The target was a DUF4176 domain-containing protein from Collinsella, with the sequence: MLCMVTTDDWLPIGSVVYVGGFEDPVMIVGYLGSDAGGGKVWDCFARRYPSGWSPDESDVMFDRDAIEGVLALGYQDEQFAALVDRLDALASELKGAAGPAGEGEAAR

The starting nanobody, numbered sequentially along its chain, was: EVQLVESGGGLVQAGGSLRLSCVASGITLSDSINAWYRQPPGNERDWVATIFGDFATYADSVKGRFTVSRDNAKNTLYLQMNSLEPEDTATYYCWDRGAGIWGQGTLVTVSS

Predicted complex (target, then binder):
């Protein structure tokens, strides 16, 4: 039986996903931050699979609606479930009226 | 030769259903990432759904209405489309990441 995932789901860190417009899979490592230029708040930060961290590569940043496939889910427990509740509230606050155009991750 | 061939498109009224098929030859779909994309008239190709291992992933616009599945014995990817809306009008393509190939597409037209 297939696990159904939609792009409005928060996925645990360690999840490996395929993001539209990006050739290789990425592993989610964090949530709700901005790049060095500031401004836009992204849902997710990730590192490239399979290499992971590299001193000369920056994080891959994307919103959840750019996820185009799930290859593996990270570890989940009650702490993650509690985090998801906070992430929903915090994302709503930080991205609130983010503008009529929406900043979607056009990376599709 | 390696091919993906979509079929099952057609004209349907809003609220209707269609089932698309994508038959693969020359490659095996199992253990690869397979997906459906669609290209609305005059627009870019948009992702619809992906199946890999135990996971099916859906774009928000189709969740609850579309179901992706795969029959490995028939080497065939399916997309069941229910509660169709005019916005679902597009050419639908299947894709296999392992081989990096697309099918030629099947047209779905949803009339209001």
């Amino acid at each position: 039986m297939l696990c159904m995932v939609t792009t409005d789901d928060w996925l645990p860190i360690g999840s490996v996903v395929y993001v539209g417009g990006f050739e290789d899979p990425v592993m989610i490592v964090g949530y709700l931050g901005s790049d060095a230029g500031g401004g836009k708040v992204w849902d997710c930060f990730a590192r490239r699979y399979p290499s992971g961290w590299s001193p000369d590569e920056s994080d891959v940043m994307f919103d959840r609606d750019a996820i185009e496939g799930v290859l593996a889910l990270g570890y989940q427990d009650e702490q993650f479930a509690a985090l998801v509740d906070r992430l929903d509230a915090l994302a709503s606050e930080l991205k609130g009226a983010a503008g009529p155009a929406g900043e979607g991750e056009a990376a599709r | 030769e390696v091919q993906l061939v979509e079929s099952g498109g057609g004209l349907v009224q809003a609220g209707g259903s269609l089932r698309l098929s994508c038959v693969a030859s020359g490659i095996t779909l199992s253990d690869s990432i397979n997906a459906w994309y669609r290209q609305p008239p005059g627009n870019e190709r948009d992702w619809v759904a992906t199946i890999f291992g135990d996971f099916a992933t859906y774009a928000d616009s189709v969740k609850g209405r579309f179901t992706v599945s795969r029959d490995n014995a028939k080497n065939t990817l399916y997309l069941q489309m229910n509660s169709l809306e005019p916005e679902d009008t597009a050419t639908y393509y299947c894709w296999d990441r392992g081989a990096g190939i697309w099918g030629q597409g099947t047209l779905v037209t949803v009339s209001s």

All structures and effects described here are expectations from computer modelling and may not reflect real binding.

In the presence of the binder swaps F55->D and A56->S, predicted binding was greatly diminished, and the variant could not be placed reliably. In the binder's CDR2, F55 had rested against target C3 and V70 through L73, while A56 had touched target L2 and formed backbone hydrogen bonds with C3 and V5. Polar side chains probably suited this largely hydrophobic surface poorly.

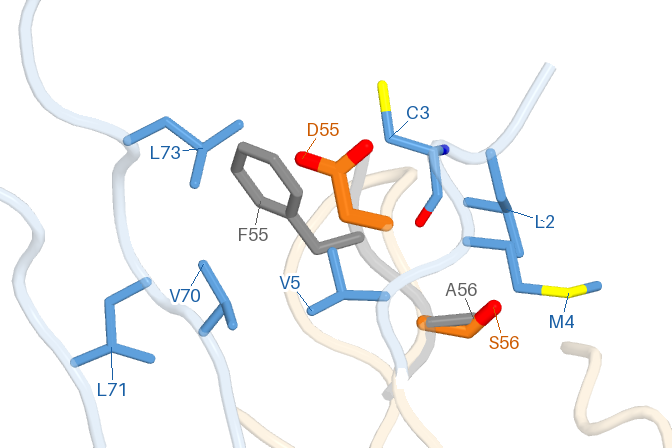
F55->D and A56->S overlaid on the earlier pose near target L2 to V5, V70, L71 and L73, with old side chains gray, new ones orange and target residues blue. In every panel, a dashed line is a polar contact in that particular model; some don't hold up in repeat predictions, and the text doesn't count them.

F52->L with D54->S appeared, in the prediction, to impair binding severely, leaving no dependable complex. Binder F52 had leaned on target L71, a contact that the smaller leucine may have weakened. Binder D54 had bonded to target C3 through its backbone, which serine could in principle also do.

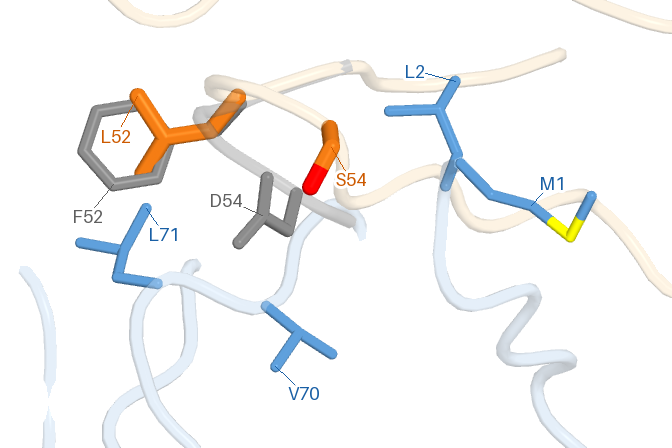
F52->L and D54->S overlaid on the earlier pose near target M1, L2, V70 and L71.

The pair G53->H and T57->I was computed to be unfavorable for binding, and its position on the target was uncertain. Binder G53 had only grazed target L2, whereas T57 had sat against target V5 and G69 and hydrogen-bonded to the V70 backbone. Isoleucine lacks the hydroxyl for that bond, though the added bulk of histidine could also have mattered.

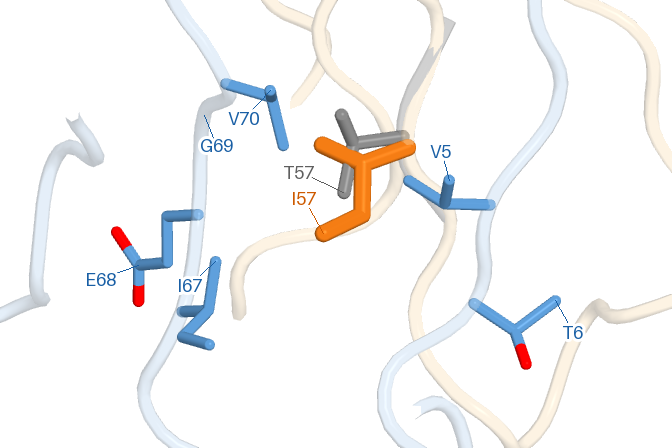
T57->I near target V5, T6 and I67 to V70.

Binding after Y58->V and R97->W was, by a tentative prediction, much reduced, with no settled arrangement of the chains. Binder Y58 had covered target M4 and paired its backbone with V5 and T7, and R97, in CDR3, had hydrogen-bonded to the backbone of target E23. Both side-chain contacts were put at risk, but the cause remained unclear.

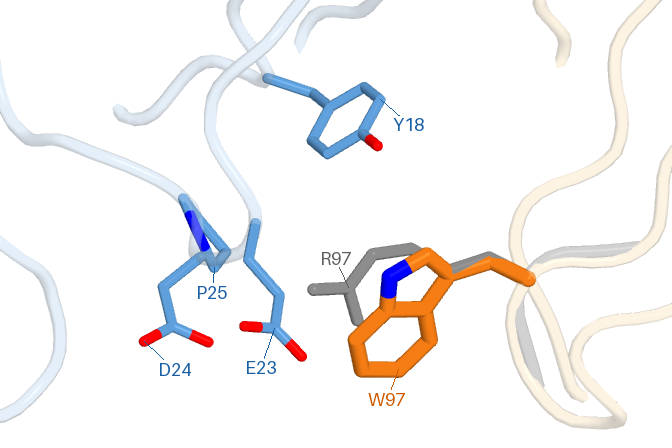
R97->W overlaid on the earlier pose near target Y18 and E23 to P25.

The grip of the variant with F55->R and T57->A was predicted to loosen sharply, and no trustworthy fit emerged. Arginine brought a charge to the hydrophobic patch around target V70 and L73, while alanine removed the hydroxyl that had bonded to the V70 backbone. Either could explain the loss.

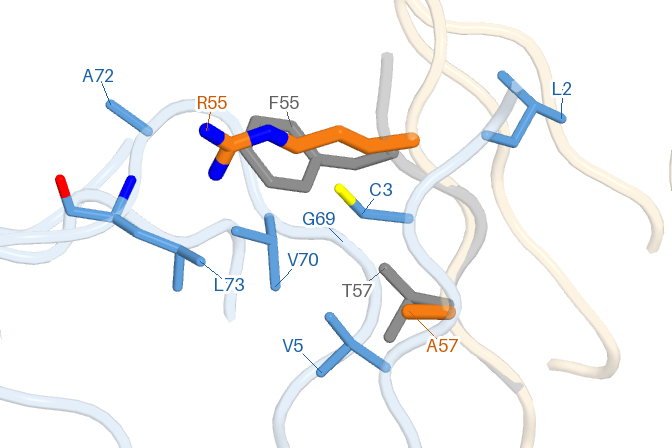
F55->R and T57->A overlaid on the earlier pose near target C3, V5, V70, A72 and L73.

With F55->G and T57->D present, modelled binding appeared greatly diminished and the docking was unresolved. Glycine left no side chain to cover the target's hydrophobic patch. Aspartate, normally unable to donate a side-chain hydrogen bond, was probably a poor substitute for threonine beside target V70.

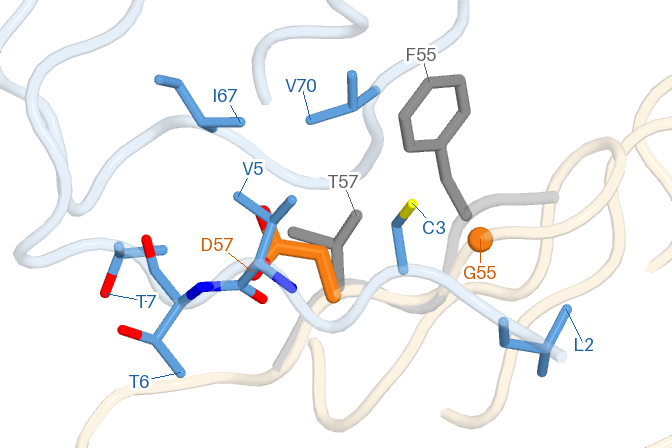
F55->G and T57->D overlaid on the earlier pose near target C3, V5, I67 and V70.

F55->E together with A56->Y appeared to impair predicted binding heavily, again without a reliable placement. Glutamate would be costly to bury where phenylalanine had met target V70 and L71. Tyrosine may also have been too large for the place alanine had held beside target L2.

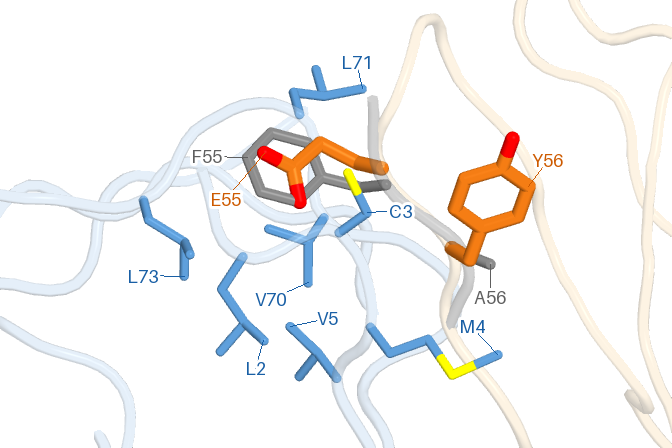
F55->E and A56->Y near target L2 to V5, V70, L71 and L73.

The combination of T57->M and R97->L was predicted to be strongly unfavorable, and the complex was poorly defined. The original side chains had hydrogen-bonded to the target backbone at V70 and E23, respectively. Neither hydrophobic replacement could donate such a bond, which may have contributed.

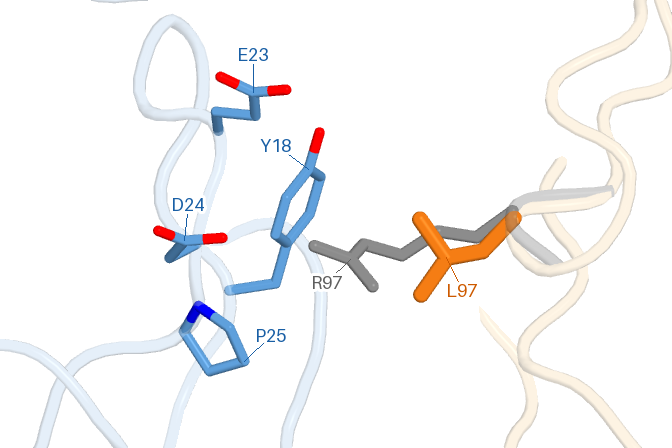
R97->L overlaid on the earlier pose near target Y18 and E23 to P25.

After F52->Y and R97->Q, computed binding was tentatively judged far weaker, with no credible binding geometry. Tyrosine added a hydroxyl to the ring that had met target L71, and glutamine offered less reach and no charge toward target E23. The old contacts did not readily explain so large a loss from such modest changes.

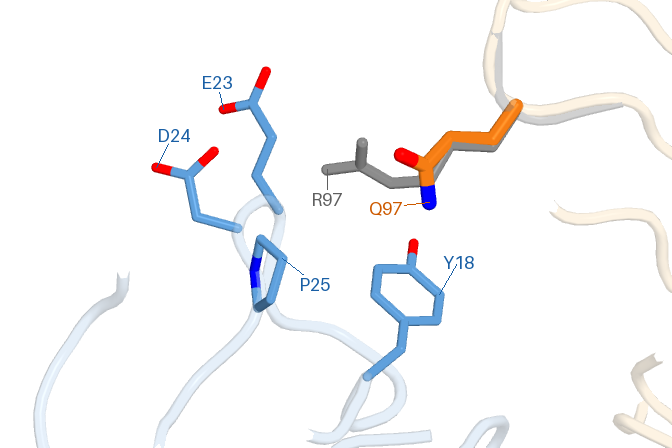
R97->Q overlaid on the earlier pose near target Y18 and E23 to P25.

The modelled grip of the variant carrying T50->K and D54->V loosened greatly, leaving its location in doubt. Binder T50 had fitted against target G69 and hydrogen-bonded to the E68 backbone, a close approach that a long lysine might not allow. Valine could in principle have kept the backbone bond from position 54 to target C3.

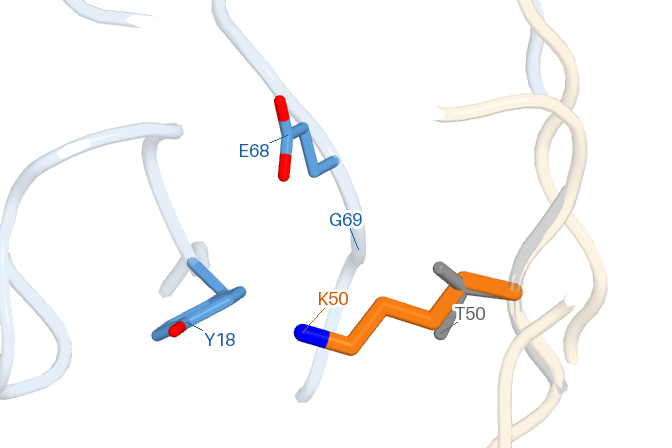
T50->K overlaid on the earlier pose near target Y18, E68 and G69.

In the presence of D54->N and F55->P, expected binding was much diminished, and no convincing complex formed. Proline removed the aromatic ring and restricted the backbone between binder positions 54 and 56, which had both bonded to target C3. It may have disturbed that pairing, although asparagine was not tested separately.

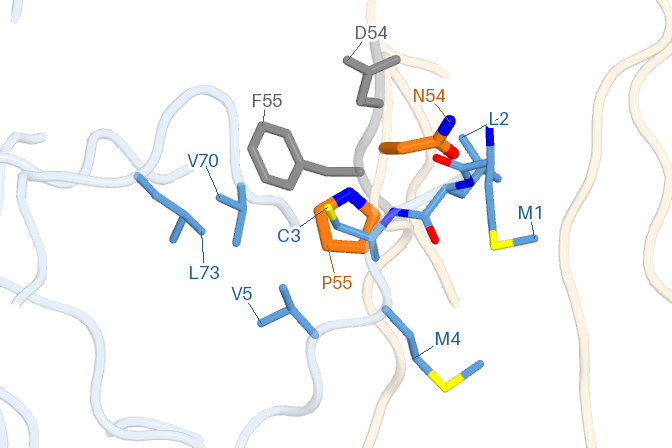
F55->P and D54->N overlaid on the earlier pose near target M1 to V5, V70 and L73.

F55->I with T57->S appeared to improve predicted binding greatly, and this variant replaced the starting design as the incumbent. Isoleucine kept phenylalanine's contacts with target V70 and A72 but gave up C3, L71 and L73. Serine preserved the bond to the V70 backbone and lay against that residue, while binder D60 now bonded to target T7 through the backbone. A compact hydrophobe and a small hydroxyl seemed to fit well together, though their contributions could not be separated.

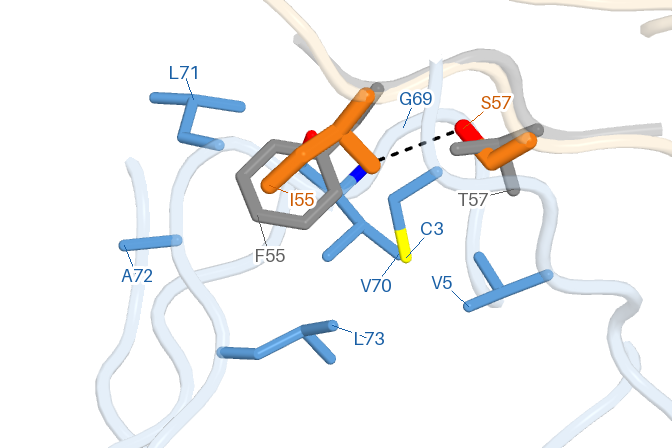
F55->I and T57->S near target C3, V5 and G69 to L73.

Adding I51->F and I55->L to the new incumbent was predicted to be unfavorable for binding. Phenylalanine touched target L2, as isoleucine had, and leucine regained target C3, L71 and L73. The contacts therefore did not explain the decline, and wider coverage was no guarantee of a better design.

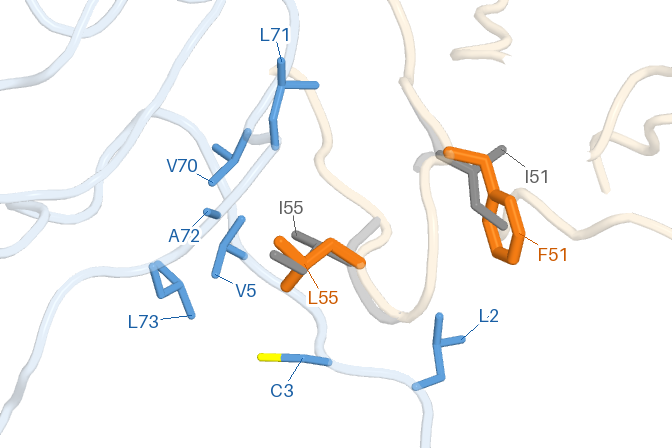
I55->L and I51->F near target L2, C3, V5 and V70 to L73.

Binding after I33->A and A56->V was tentatively predicted to improve, and both swaps entered the incumbent. Valine kept the backbone bonds to target C3 and V5 and extended its packing from L2 to M4. In CDR1, alanine only brushed target Y18 and L71, where isoleucine had packed, and binder I51 lost touch with target L2. The added hydrophobic contact was a plausible, though unisolated, source of the gain.

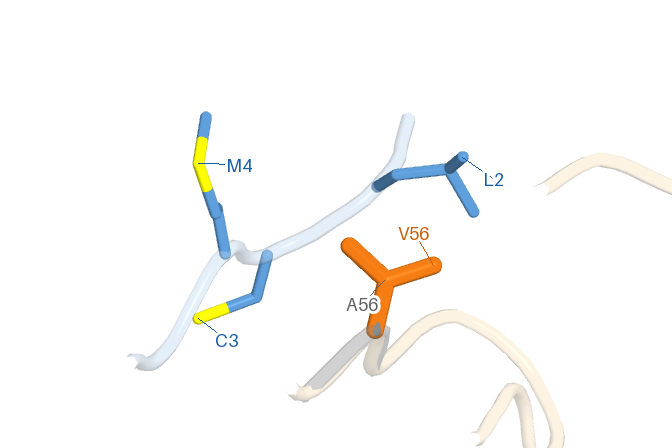
A56->V near target L2, C3 and M4.

The grip of the variant with I55->D and S57->Y was expected to loosen drastically, and it could not be positioned with confidence. Aspartate put a charge where isoleucine had met target V70 and A72. Tyrosine had a hydroxyl, but its long ring probably could not reproduce serine's bond to the V70 backbone in the space beside target G69.

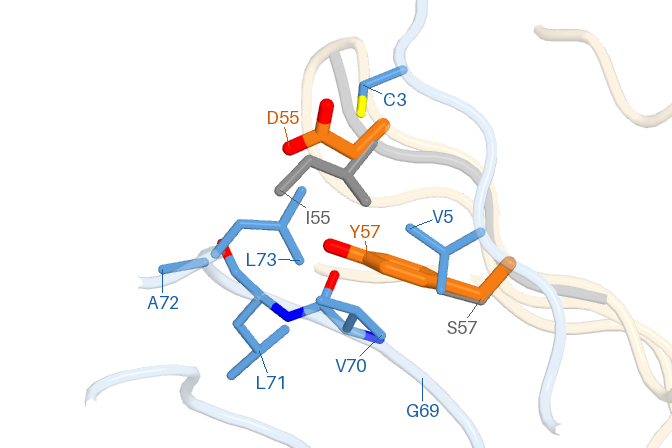
S57->Y and I55->D overlaid on the earlier pose near target C3, V5 and G69 to L73.

With N34->L and Y58->G in place, predicted binding appeared enhanced, and this design became the incumbent. Binder position 34 made no lasting target contact before or after. Glycine surrendered tyrosine's packing on target M4 but retained the backbone bonds to V5 and T7, suggesting that the ring was dispensable here. Binder S57 shifted its packing from target G69 to V70, and R97 lost its bond to target E23. These changes did not account for the gain, which might have arisen within the nanobody.

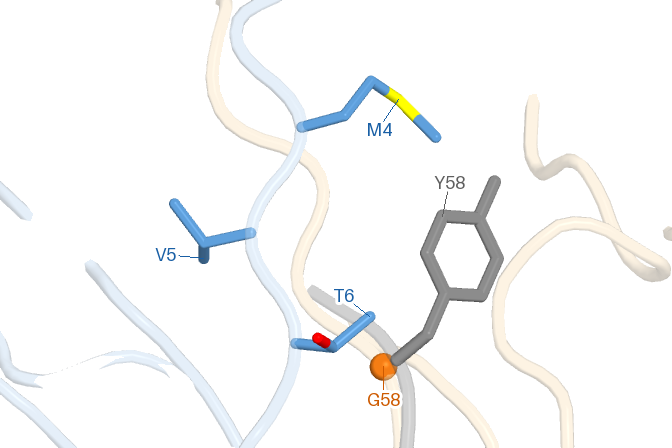
Y58->G near target M4, V5 and T6.

D54->V with R97->Y appeared to impair modelled binding. Valine maintained the backbone bond to target C3, and tyrosine lay against target Y18, as arginine did in the incumbent. Two charges had been removed, but the unchanged contacts offered no explanation.

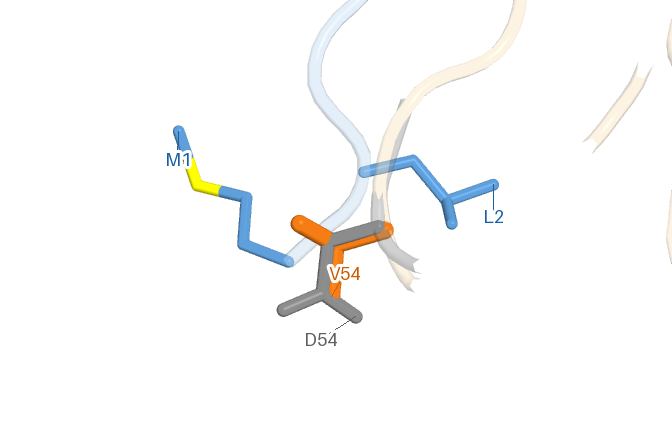
D54->V near target M1 and L2.

The pairing of I55->L and R97->Y was computed to be unfavorable for binding. Leucine added target L71 and L73 to isoleucine's contacts, and tyrosine again met target Y18, but binder G58 and D60 both lost their backbone bonds to target T7. A fuller fit at one end of the interface may have cost bonds at the other, although neither swap was tested alone.

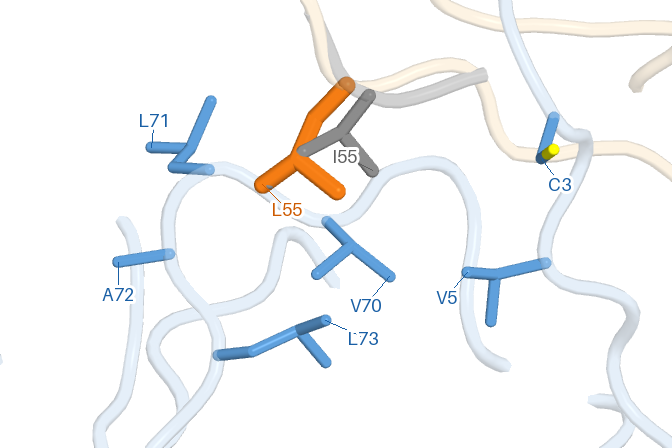
I55->L near target C3, V5 and V70 to L73.

The best design overall carried I33->A, N34->L, F55->I, A56->V, T57->S and Y58->G. It had a confidently modelled interface and was predicted to bind far better than the starting nanobody. Its sequence was: EVQLVESGGGLVQAGGSLRLSCVASGITLSDSALAWYRQPPGNERDWVATIFGDIVSGADSVKGRFTVSRDNAKNTLYLQMNSLEPEDTATYYCWDRGAGIWGQGTLVTVSS

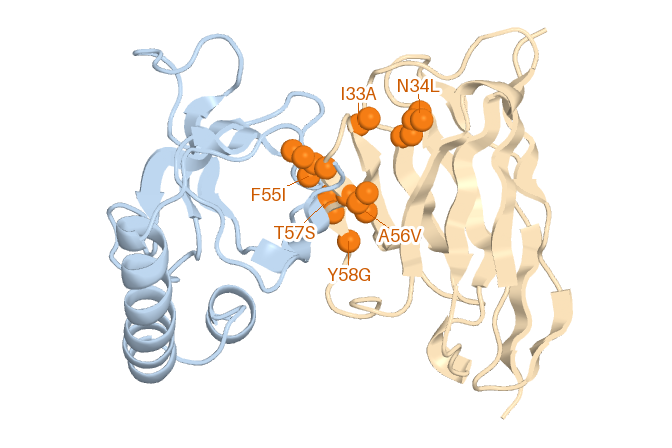
The whole final complex, with the target pale blue, the binder pale orange and side chains that differ from the start as orange spheres.

The predictions favored a binder whose CDR2 backbone, at positions 54, 56 and 58, paired with target C3, V5 and T7. Around this pairing they favored compact side chains: isoleucine at 55 against target V70 and A72, valine at 56 against L2 and M4, and a small hydroxyl at 57 for the V70 backbone, with glycine sufficient at 58. Binder Y37, W47 and T50 held target E68, F52 covered L71, K63 formed a salt bridge with D8, and A33 and R97 met Y18.

The predictions disfavored variants with charge, glycine, proline or even leucine at binder position 55, anything tried other than serine or threonine at 57, or any of the replacements tried at 50, 52, 54 and 97. Because every swap came with a partner, these preferences were inferences, but together they pointed to preserving backbone hydrogen bonds ahead of enlarging the contact surface.